The nanobody covered a surface of a DUF4139 domain-containing protein, from an unclassified Chryseobacterium, made up of several strands and their neighbouring loops. This surface offered aromatic and aliphatic side chains, charged groups and exposed backbone.

Target sequence: MNDKANEKFFSSYQEKTFTYDLIIHNNKKEVITIDIKDQIPLSKDESIKIELLQSDNADVDKEKGFLSWNVKISPSETKKFRVSYKVRYPKDFSLSNLK

Starting nanobody: QVQLVESGGGLVQAGGSLRLSCAASGSILRINAMGWYRQAPGKQRELVAAIIGGGIRLYADSVKGRFTISRDNAKNTVYLQMNSLKPGDTAVYYCNLLGWGGSSVRSYWGQGTQVTVSS

Predicted complex (target, then binder):
Amino acid sequence: MNDKANEKFFSSYQEKTFTYDLIIHNNKKEVITIDIKDQIPLSKDESIKIELLQSDNADVDKEKGFLSWNVKISPSETKKFRVSYKVRYPKDFSLSNLK
Amino acid sequence: QVQLVESGGGLVQAGGSLRLSCAASGSILRINAMGWYRQAPGKQRELVAAIIGGGIRLYADSVKGRFTISRDNAKNTVYLQMNSLKPGDTAVYYCNLLGWGGSSVRSYWGQGTQVTVSS
Repeated sequence: MNDKANEKFFSSYQEKTFTYDLIIHNNKKEVITIDIKDQIPLSKDESIKIELLQSDNADVDKEKGFLSWNVKISPSETKKFRVSYKVRYPKDFSLSNLK
Repeated sequence: QVQLVESGGGLVQAGGSLRLSCAASGSILRINAMGWYRQAPGKQRELVAAIIGGGIRLYADSVKGRFTISRDNAKNTVYLQMNSLKPGDTAVYYCNLLGWGGSSVRSYWGQGTQVTVSS
């Protein structure tokens, strides 16, 4: 267990974790090879920090926030790639996600 | 190669409204974040509102409920709707864009637009 996340006093900051899945199903009768690309938020503001928590073996470019996978998917196979990142921001800010 | 042009500032009485616009022009960009900062005389520039990533919105609590940030992707423009303005909102407002058109992520700033809220 990460005691830092559970007992740290964050009087100046708060955190929110965003998690989503990229789901791909092969409807063809043959193996397919695909490139999957995604991007996470970046910040050059010192009061906002982004930490990538999970990317399921993506190639990660941390400077550009790019994630990529080159994967083979068998006929009728479904593959799932989970992306999770944490946003740390000041306590006097409010954060929402509009999709 | 990227230019940010703010507009919509001015003088308004307390309780009034203004809508700031920031249009990005130049080379095609992958935009990671767009937002608004403000700087009052003698103070450090501070974040007011931002859209980061795929649509995560951040607001300073001092403006939440009064200010609304929005984005028009077709025009590469970000807006700040400012309602119920208070004298404490007086500042130069700067547009900021975090994106890239080359090998690295870059931060771009507009020239600023003055907002003055009178009592």

Numbering runs sequentially along each chain and follows no antibody scheme. The binder's CDR1 lay against the target loop at Ile40 to Leu42, CDR2 and the adjoining framework ran along target Asp92 to Leu98, and CDR3 reached target Lys44, Lys64 and Phe66. All structures and outcomes described here were computed, not measured. Each candidate was made from the best design so far, the baseline, and compared with it.

## Candidate 1: A33T

Binder Ala33, in CDR1, had no steady contact with the target. Replacing it with threonine was predicted to improve binding. Thr33 formed a hydrogen bond to the backbone of target Leu42, although binder Arg30 lost its contact with target Phe66. The gain probably came from placing a short hydroxyl side chain within reach of exposed backbone. A33T entered the baseline.

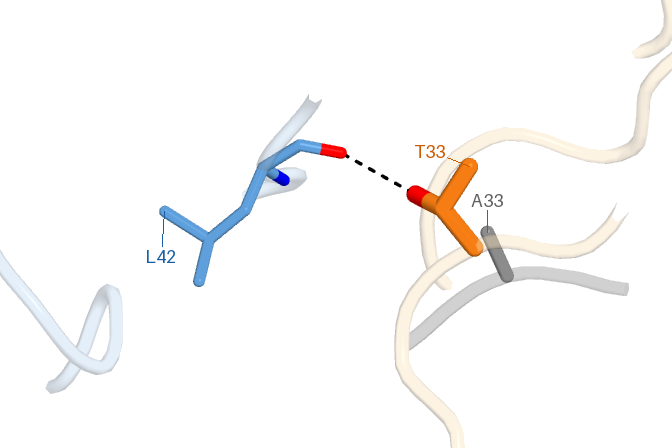
A33T beside target Leu42, with the old side chain in gray, the new one in orange and the target in blue. These views use one predicted model apiece and draw its polar contacts as dashes; some don't hold up in repeat predictions, and the text doesn't count them.

## Candidate 2: I52L

In CDR2, Ile52 rested against target Pro41 and Ile48. With leucine in its place, the score was about the same. Leu52 kept the Pro41 contact but not the one with Ile48. The two isomers apparently served this nonpolar patch about equally in this setting, and the baseline kept isoleucine.

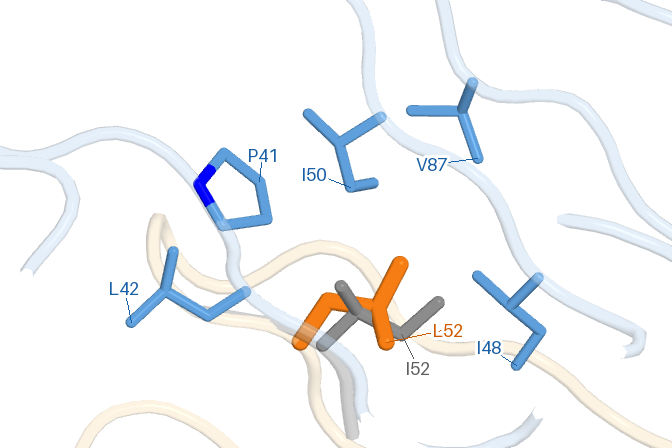
I52L among target Pro41, Leu42 and Ile48.

## Candidate 3: G53R/Y59F

Both changes lay in CDR2, where Gly53 grazed target Pro41 and Tyr59 made a backbone-to-backbone hydrogen bond with target Ser94. The candidate was far inferior by the score and was dropped. It could not be placed reliably on the target. Since phenylalanine retains the backbone groups of tyrosine, the loss of glycine was the likelier cause, but the pair did not separate the two.

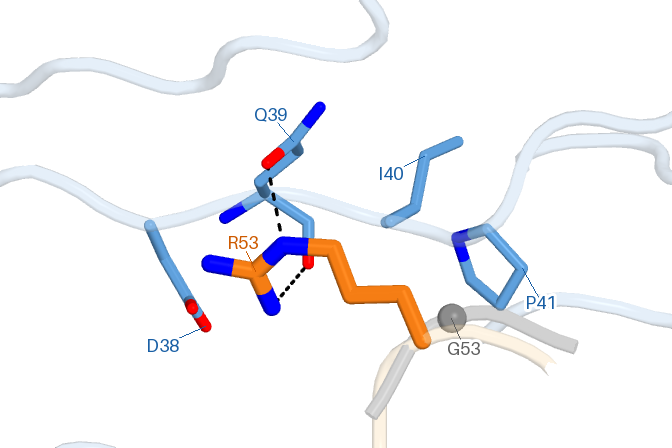
G53R near target Gln39, Ile40 and Pro41.

## Candidate 4: I52K

Lysine replaced binder Ile52, the neighbour of target Pro41 and Ile48. This was predicted to impair binding severely, and the baseline stood. No dependable pose emerged. Burying a charge against nonpolar side chains costs hydration without supplying a partner, which may explain the result.

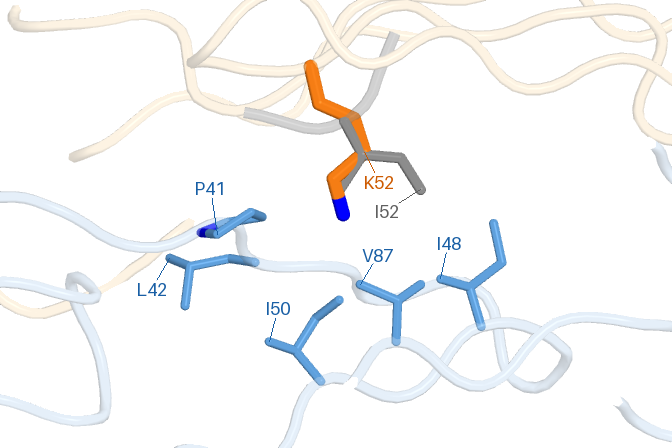
I52K laid onto the earlier design's pose, near target Pro41, Leu42 and Ile48.

## Candidate 5: S103Y

Ser103, in CDR3, hydrogen-bonded through its backbone to target Lys64. Changing it to tyrosine left the modelled interaction essentially unchanged. Tyr103 found no steady partner, and binder Arg30 took over from Trp100 against target Phe66. The lost hydrogen bond therefore seemed to be worth little, or to be offset. Serine was retained.

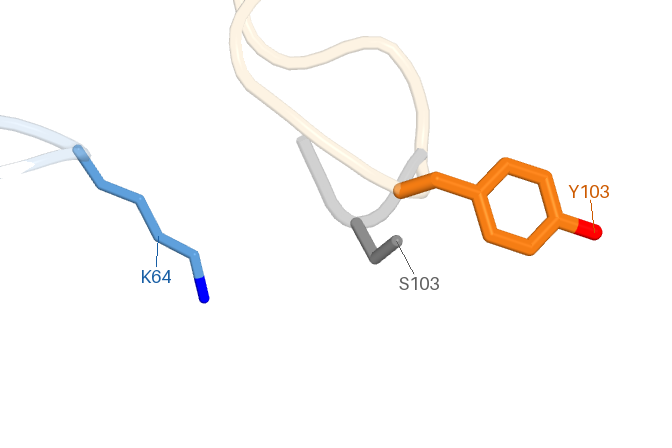
S103Y beside target Lys64.

## Candidate 6: G53S/S103A

These changes affected binder Gly53, in light contact with target Pro41, and Ser103, whose backbone bonded to target Lys64. The modelled interaction became much weaker, and neither was kept. The binding position was too uncertain to read contacts from. Because position 103 had tolerated tyrosine, suspicion again fell on position 53, where any side chain might crowd the target or disturb the CDR2 turn.

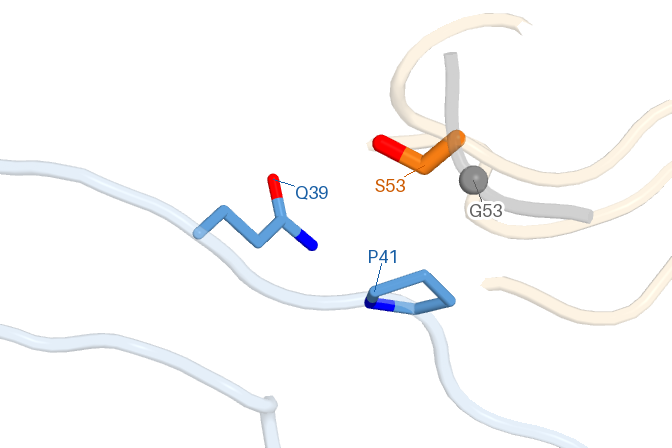
G53S laid onto the earlier design's pose, beside target Gln39 and Pro41.

## Candidate 7: L58V

Leu58, in CDR2, sat among target Ile48, Tyr89, Phe93 and Leu95. Shortening it to valine gave a candidate far inferior by the score, with no trustworthy pose. Valine is also hydrophobic, but it branches closer to the backbone, so this cluster seemed to need a particular shape as well as nonpolar character. Leucine stayed.

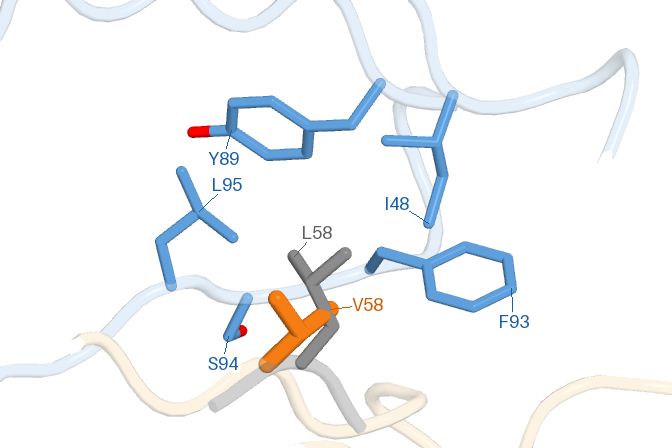
L58V among target Ile48, Tyr89, Phe93 and Leu95.

## Candidate 8: L58Y

Tyrosine was next put in place of binder Leu58, within the same cluster of target Ile48, Tyr89, Phe93 and Leu95. Predicted binding was greatly impaired, and the change was discarded. The complex could not be modelled with confidence. Despite the aromatic neighbours, a flat ring bearing a hydroxyl probably fitted poorly where leucine had packed.

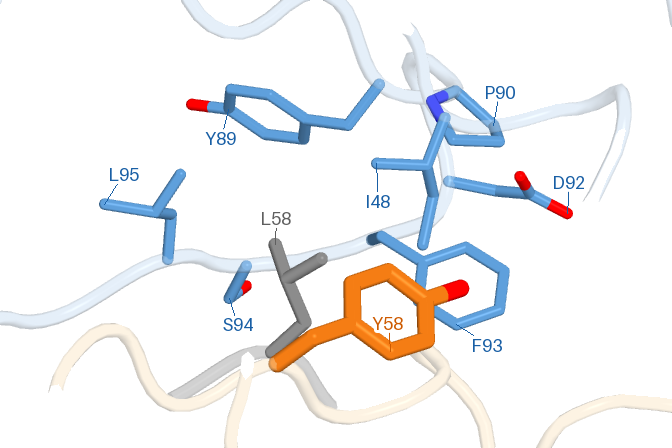
L58Y laid onto the earlier design's pose, among target Ile48, Tyr89, Phe93 and Leu95.

## Candidate 9: G55V/I56L

In CDR2, Gly55 lightly brushed target Ser96, Asn97 and Leu98, while Ile56 packed against target Phe18, Tyr85 and Leu95. With both changed, the modelled interaction grew stronger. Val55 made a backbone-to-backbone hydrogen bond with target Leu98. Leu56 kept Phe18 and Leu95 and exchanged Tyr85 for Pro41 and Asn97. Longer backbone pairing, better packing or both could have been responsible. The two changes joined A33T in the baseline.

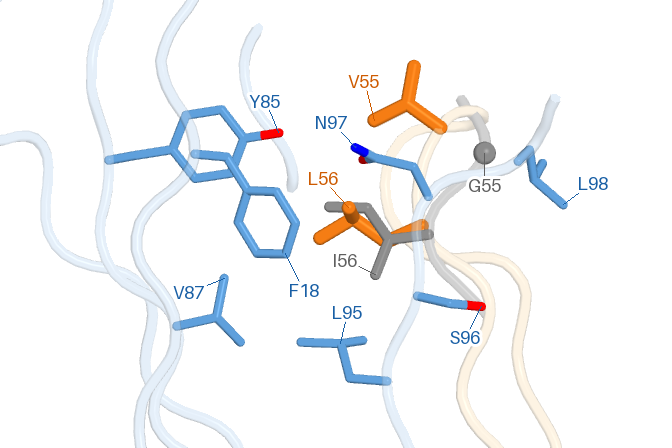
G55V/I56L beside target Phe18, Tyr85 and Leu95 to Leu98.

## Candidate 10: L58W

Binder Leu58, still contacting target Ile48, Tyr89, Phe93 and Leu95, became tryptophan. By the score, the candidate was far inferior to the new baseline and was set aside. It had no reliable pose. With both smaller and larger residues faring badly, the site appeared closely matched to leucine.

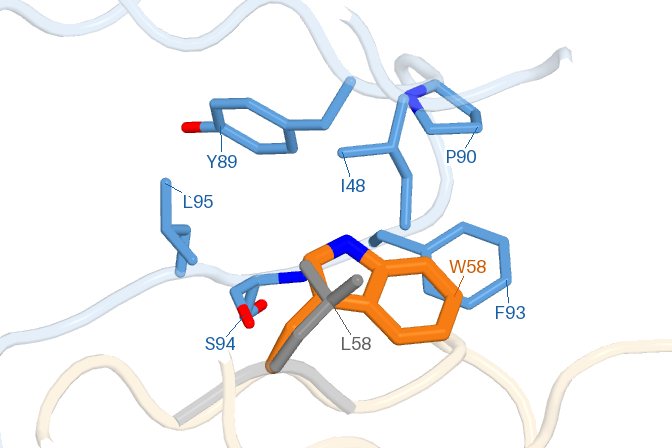
L58W laid onto the earlier design's pose, among target Ile48, Tyr89, Phe93 and Leu95.

## Candidate 11: I51Q

Ile51, in CDR2, made only marginal contact with target Leu98. Glutamine here was predicted to leave binding much as it was. Gln51 had no persistent target contact, suggesting that the position contributed little directly to the interface. The baseline did not change.

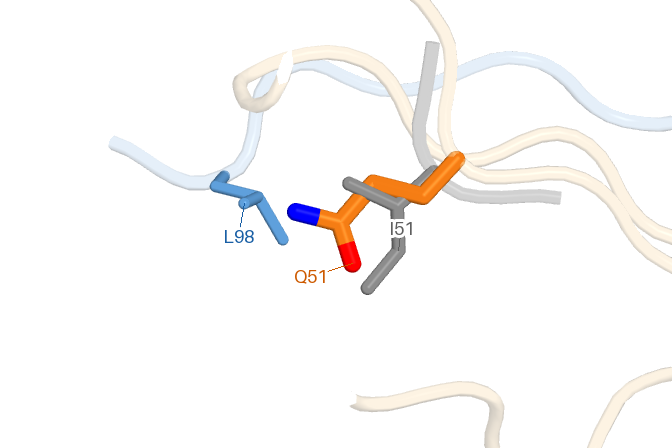
I51Q near target Leu98.

## Candidate 12: N32Y

Asn32, in CDR1, hydrogen-bonded to the backbone of target Ile40 and Leu42 and packed against Pro41 and Leu42. On its replacement by tyrosine, the modelled interaction weakened sharply. Tyr32 retained only the packing against Leu42. A compact amide can both donate and accept hydrogen bonds at close range, and the long ring presumably could not reproduce that geometry. Asparagine was kept.

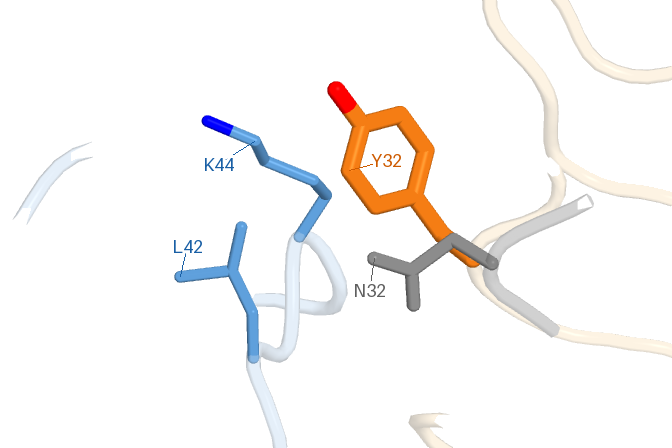
N32Y near target Leu42 and Lys44, with the old binder laid onto the new pose.

## Candidate 13: I52T/W100Q

In this baseline, Ile52 of CDR2 touched target Ile48, and Trp100 of CDR3 lay against target Lys64 and Phe66. Making both polar was predicted to impair binding greatly, and the pair was rejected. Neither new residue held a steady contact. Binder Thr33 and Tyr37 also lost their hydrogen bonds to target Leu42 and Asp45, and binder Leu98 parted from target Ser43. Removing nonpolar packing may have loosened the wider interface, though neither change could be blamed alone.

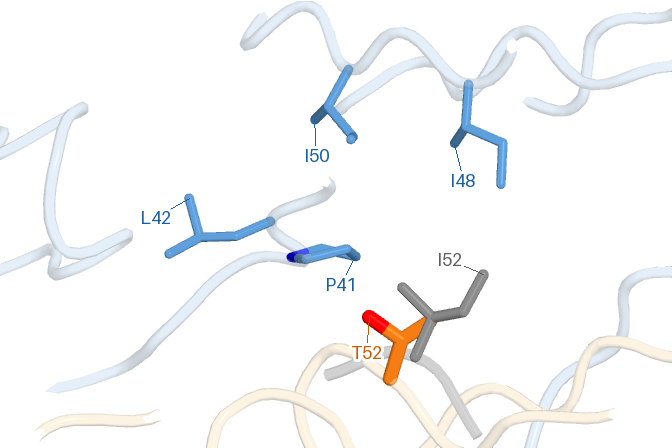
I52T near target Pro41, Leu42 and Ile48.

## Candidate 14: G53W

Binder Gly53, at the edge of target Pro41, was changed on its own to tryptophan. The result was far inferior by the score. Trp53 packed against target Gln39 and Pro41, but binder Ile52 lost target Ile48, and binder Leu56 lost target Pro41 and Leu95. The new side chain apparently displaced its neighbours, in keeping with the earlier hints that this position needed glycine. The baseline was retained.

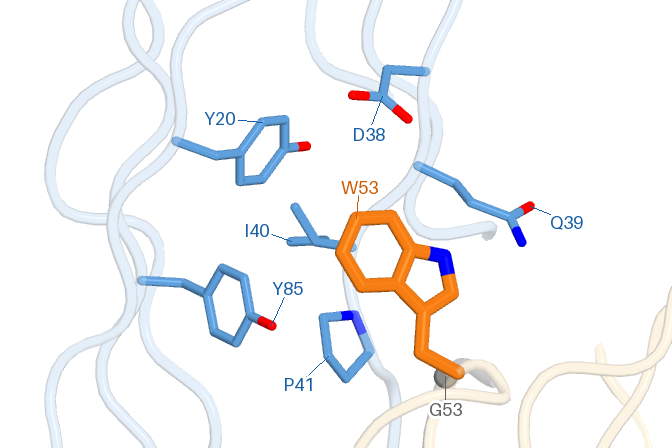
G53W beside target Gln39, Ile40 and Pro41.

## Candidate 15: I52L

Leucine was tried again at binder position 52, now alongside Val55 and Leu56, where isoleucine contacted only target Ile48. The candidate was superior by the score. Leu52 reached both Pro41 and Ile48, while binder Leu56 gave up target Pro41 and binder Arg30 regained target Phe66. The same change had been neutral earlier, so its value probably depended on the altered CDR2 around it. I52L was carried forward.

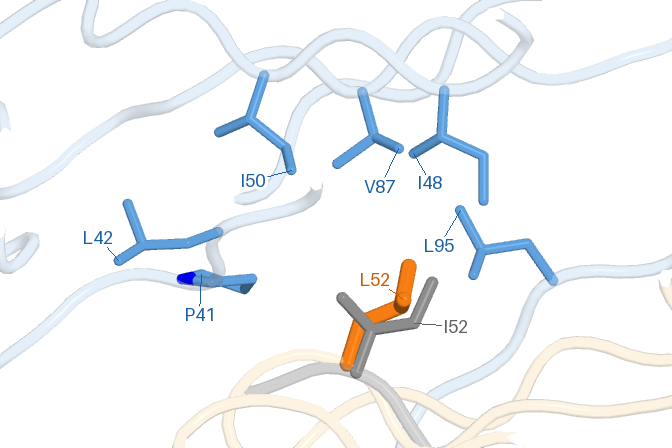
I52L among target Pro41, Ile48, Val87 and Leu95.

## Candidate 16: Y59T

Threonine replaced binder Tyr59, whose backbone paired with that of target Ser94. The modelled interaction was neither clearly stronger nor weaker. Thr59 preserved the hydrogen bond, as might be expected of a contact that did not use the side chain. Binder Ile51 gained packing against target Leu98, and binder Lys64 a hydrogen bond to target Ser94, without evident benefit. Tyrosine remained in the baseline.

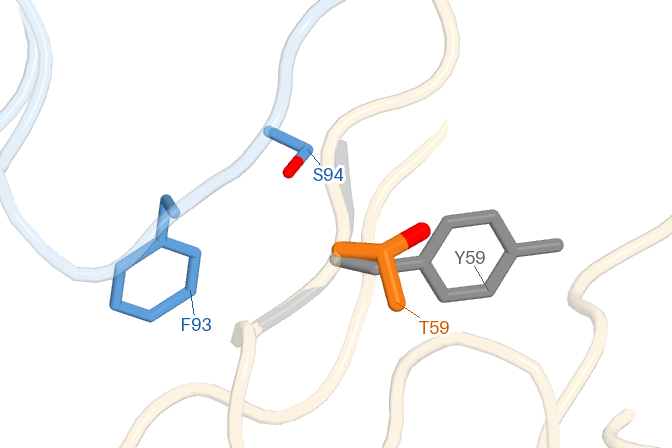
Y59T beside target Phe93 and Ser94.

## Candidate 17: N32S/L58N

Binder Asn32 bonded to the backbone of target Ile40 and Leu42, and binder Leu58 packed against target Ile48, Tyr89, Phe93 and Leu95. Changing both was predicted to impair binding heavily, and the candidate was dropped. No convincing pose was found. Serine may have been too short for the loop's hydrogen bonds and asparagine too polar for the cluster, and either might have sufficed.

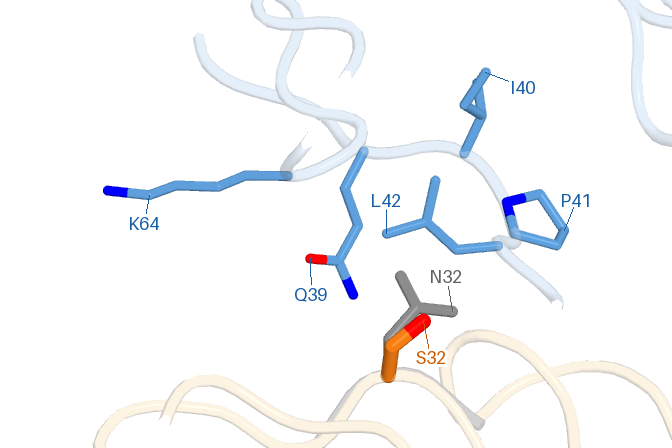
N32S laid onto the earlier design's pose, near target Ile40, Pro41 and Leu42.

## Candidate 18: V55Q/W100L

Val55 of CDR2 paired with the backbone of target Leu98, and Trp100 of CDR3 rested on target Phe66. The double change scored about level with the baseline and was not adopted. Gln55 lost the hydrogen bond and only skimmed target Ser96 to Leu98. Leu100 packed against target Lys64 and Phe66, and binder Leu56 gained target Tyr85. Neither valine nor tryptophan seemed indispensable, although opposing effects could have cancelled.

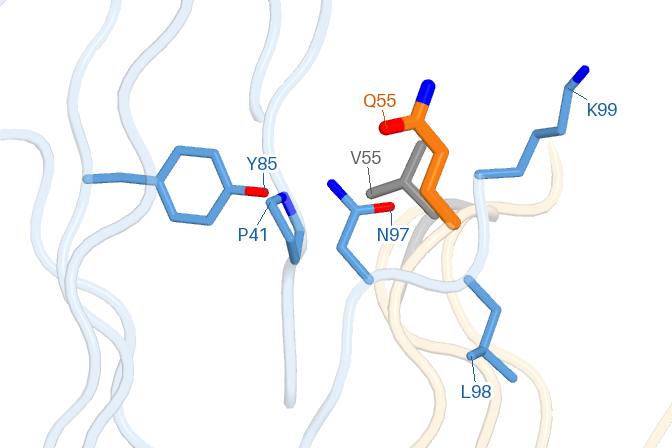
V55Q near target Asn97, Leu98 and Lys99.

## Candidate 19: L56D/R57K

In CDR2, Leu56 contacted target Phe18, Leu95 and Asn97, while Arg57 paired with the backbone of target Ser96 and lay against target Leu98. With aspartate and lysine substituted, the modelled interaction became far weaker, and the baseline stood. The binder could not be positioned with any certainty. A carboxylate beside Phe18 and Leu95 seemed more disruptive than an exchange of basic residues, but neither change was tested alone.

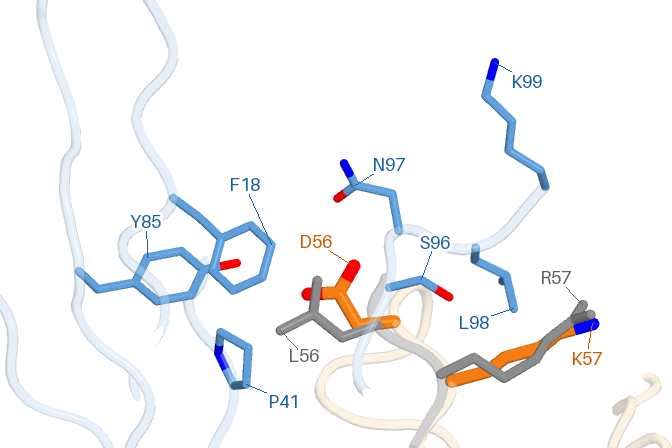
L56D/R57K laid onto the earlier design's pose, near target Phe18, Tyr85 and Ser96 to Leu98.

## The resulting design

The best design was candidate 15, carrying A33T/I52L/G55V/I56L. It was far superior to the starting nanobody by the score, and its interface was predicted with confidence.

Final sequence: QVQLVESGGGLVQAGGSLRLSCAASGSILRINTMGWYRQAPGKQRELVAAILGGVLRLYADSVKGRFTISRDNAKNTVYLQMNSLKPGDTAVYYCNLLGWGGSSVRSYWGQGTQVTVSS

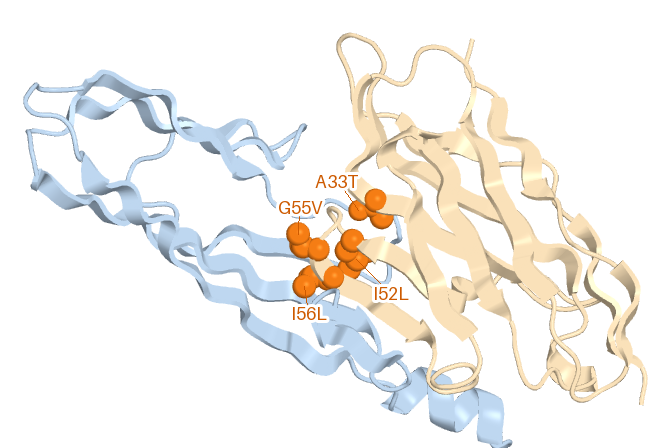
The final complex, with the target in pale blue, the binder in pale orange and the side chains that differ from the start as orange spheres.

The predictions favored closely fitted aliphatic side chains in CDR2. Binder position 58 needed leucine against target Ile48, Tyr89, Phe93 and Leu95. Position 52 suited leucine or isoleucine against target Pro41 and Ile48, with leucine preferred once Val55 and Leu56 were present. Leu56 covered target Phe18 and Leu95.

They also favored hydrogen bonds to the target's backbone. Short polar side chains, binder Asn32 and Thr33, engaged the target loop at Ile40 to Leu42. The backbones of binder residues 55, 57, 59 and 61 paired with target Leu98, Ser96, Ser94 and Asp92, respectively. Binder positions 51, 59 and 103 tolerated the single substitutions tried, as did 55 and 100 when changed together to glutamine and leucine.

By the same predictions, a design should avoid replacing binder Gly53 or Asn32, altering the size or shape of Leu58, or putting charged or polar groups into the nonpolar contacts at positions 52, 56 and 58.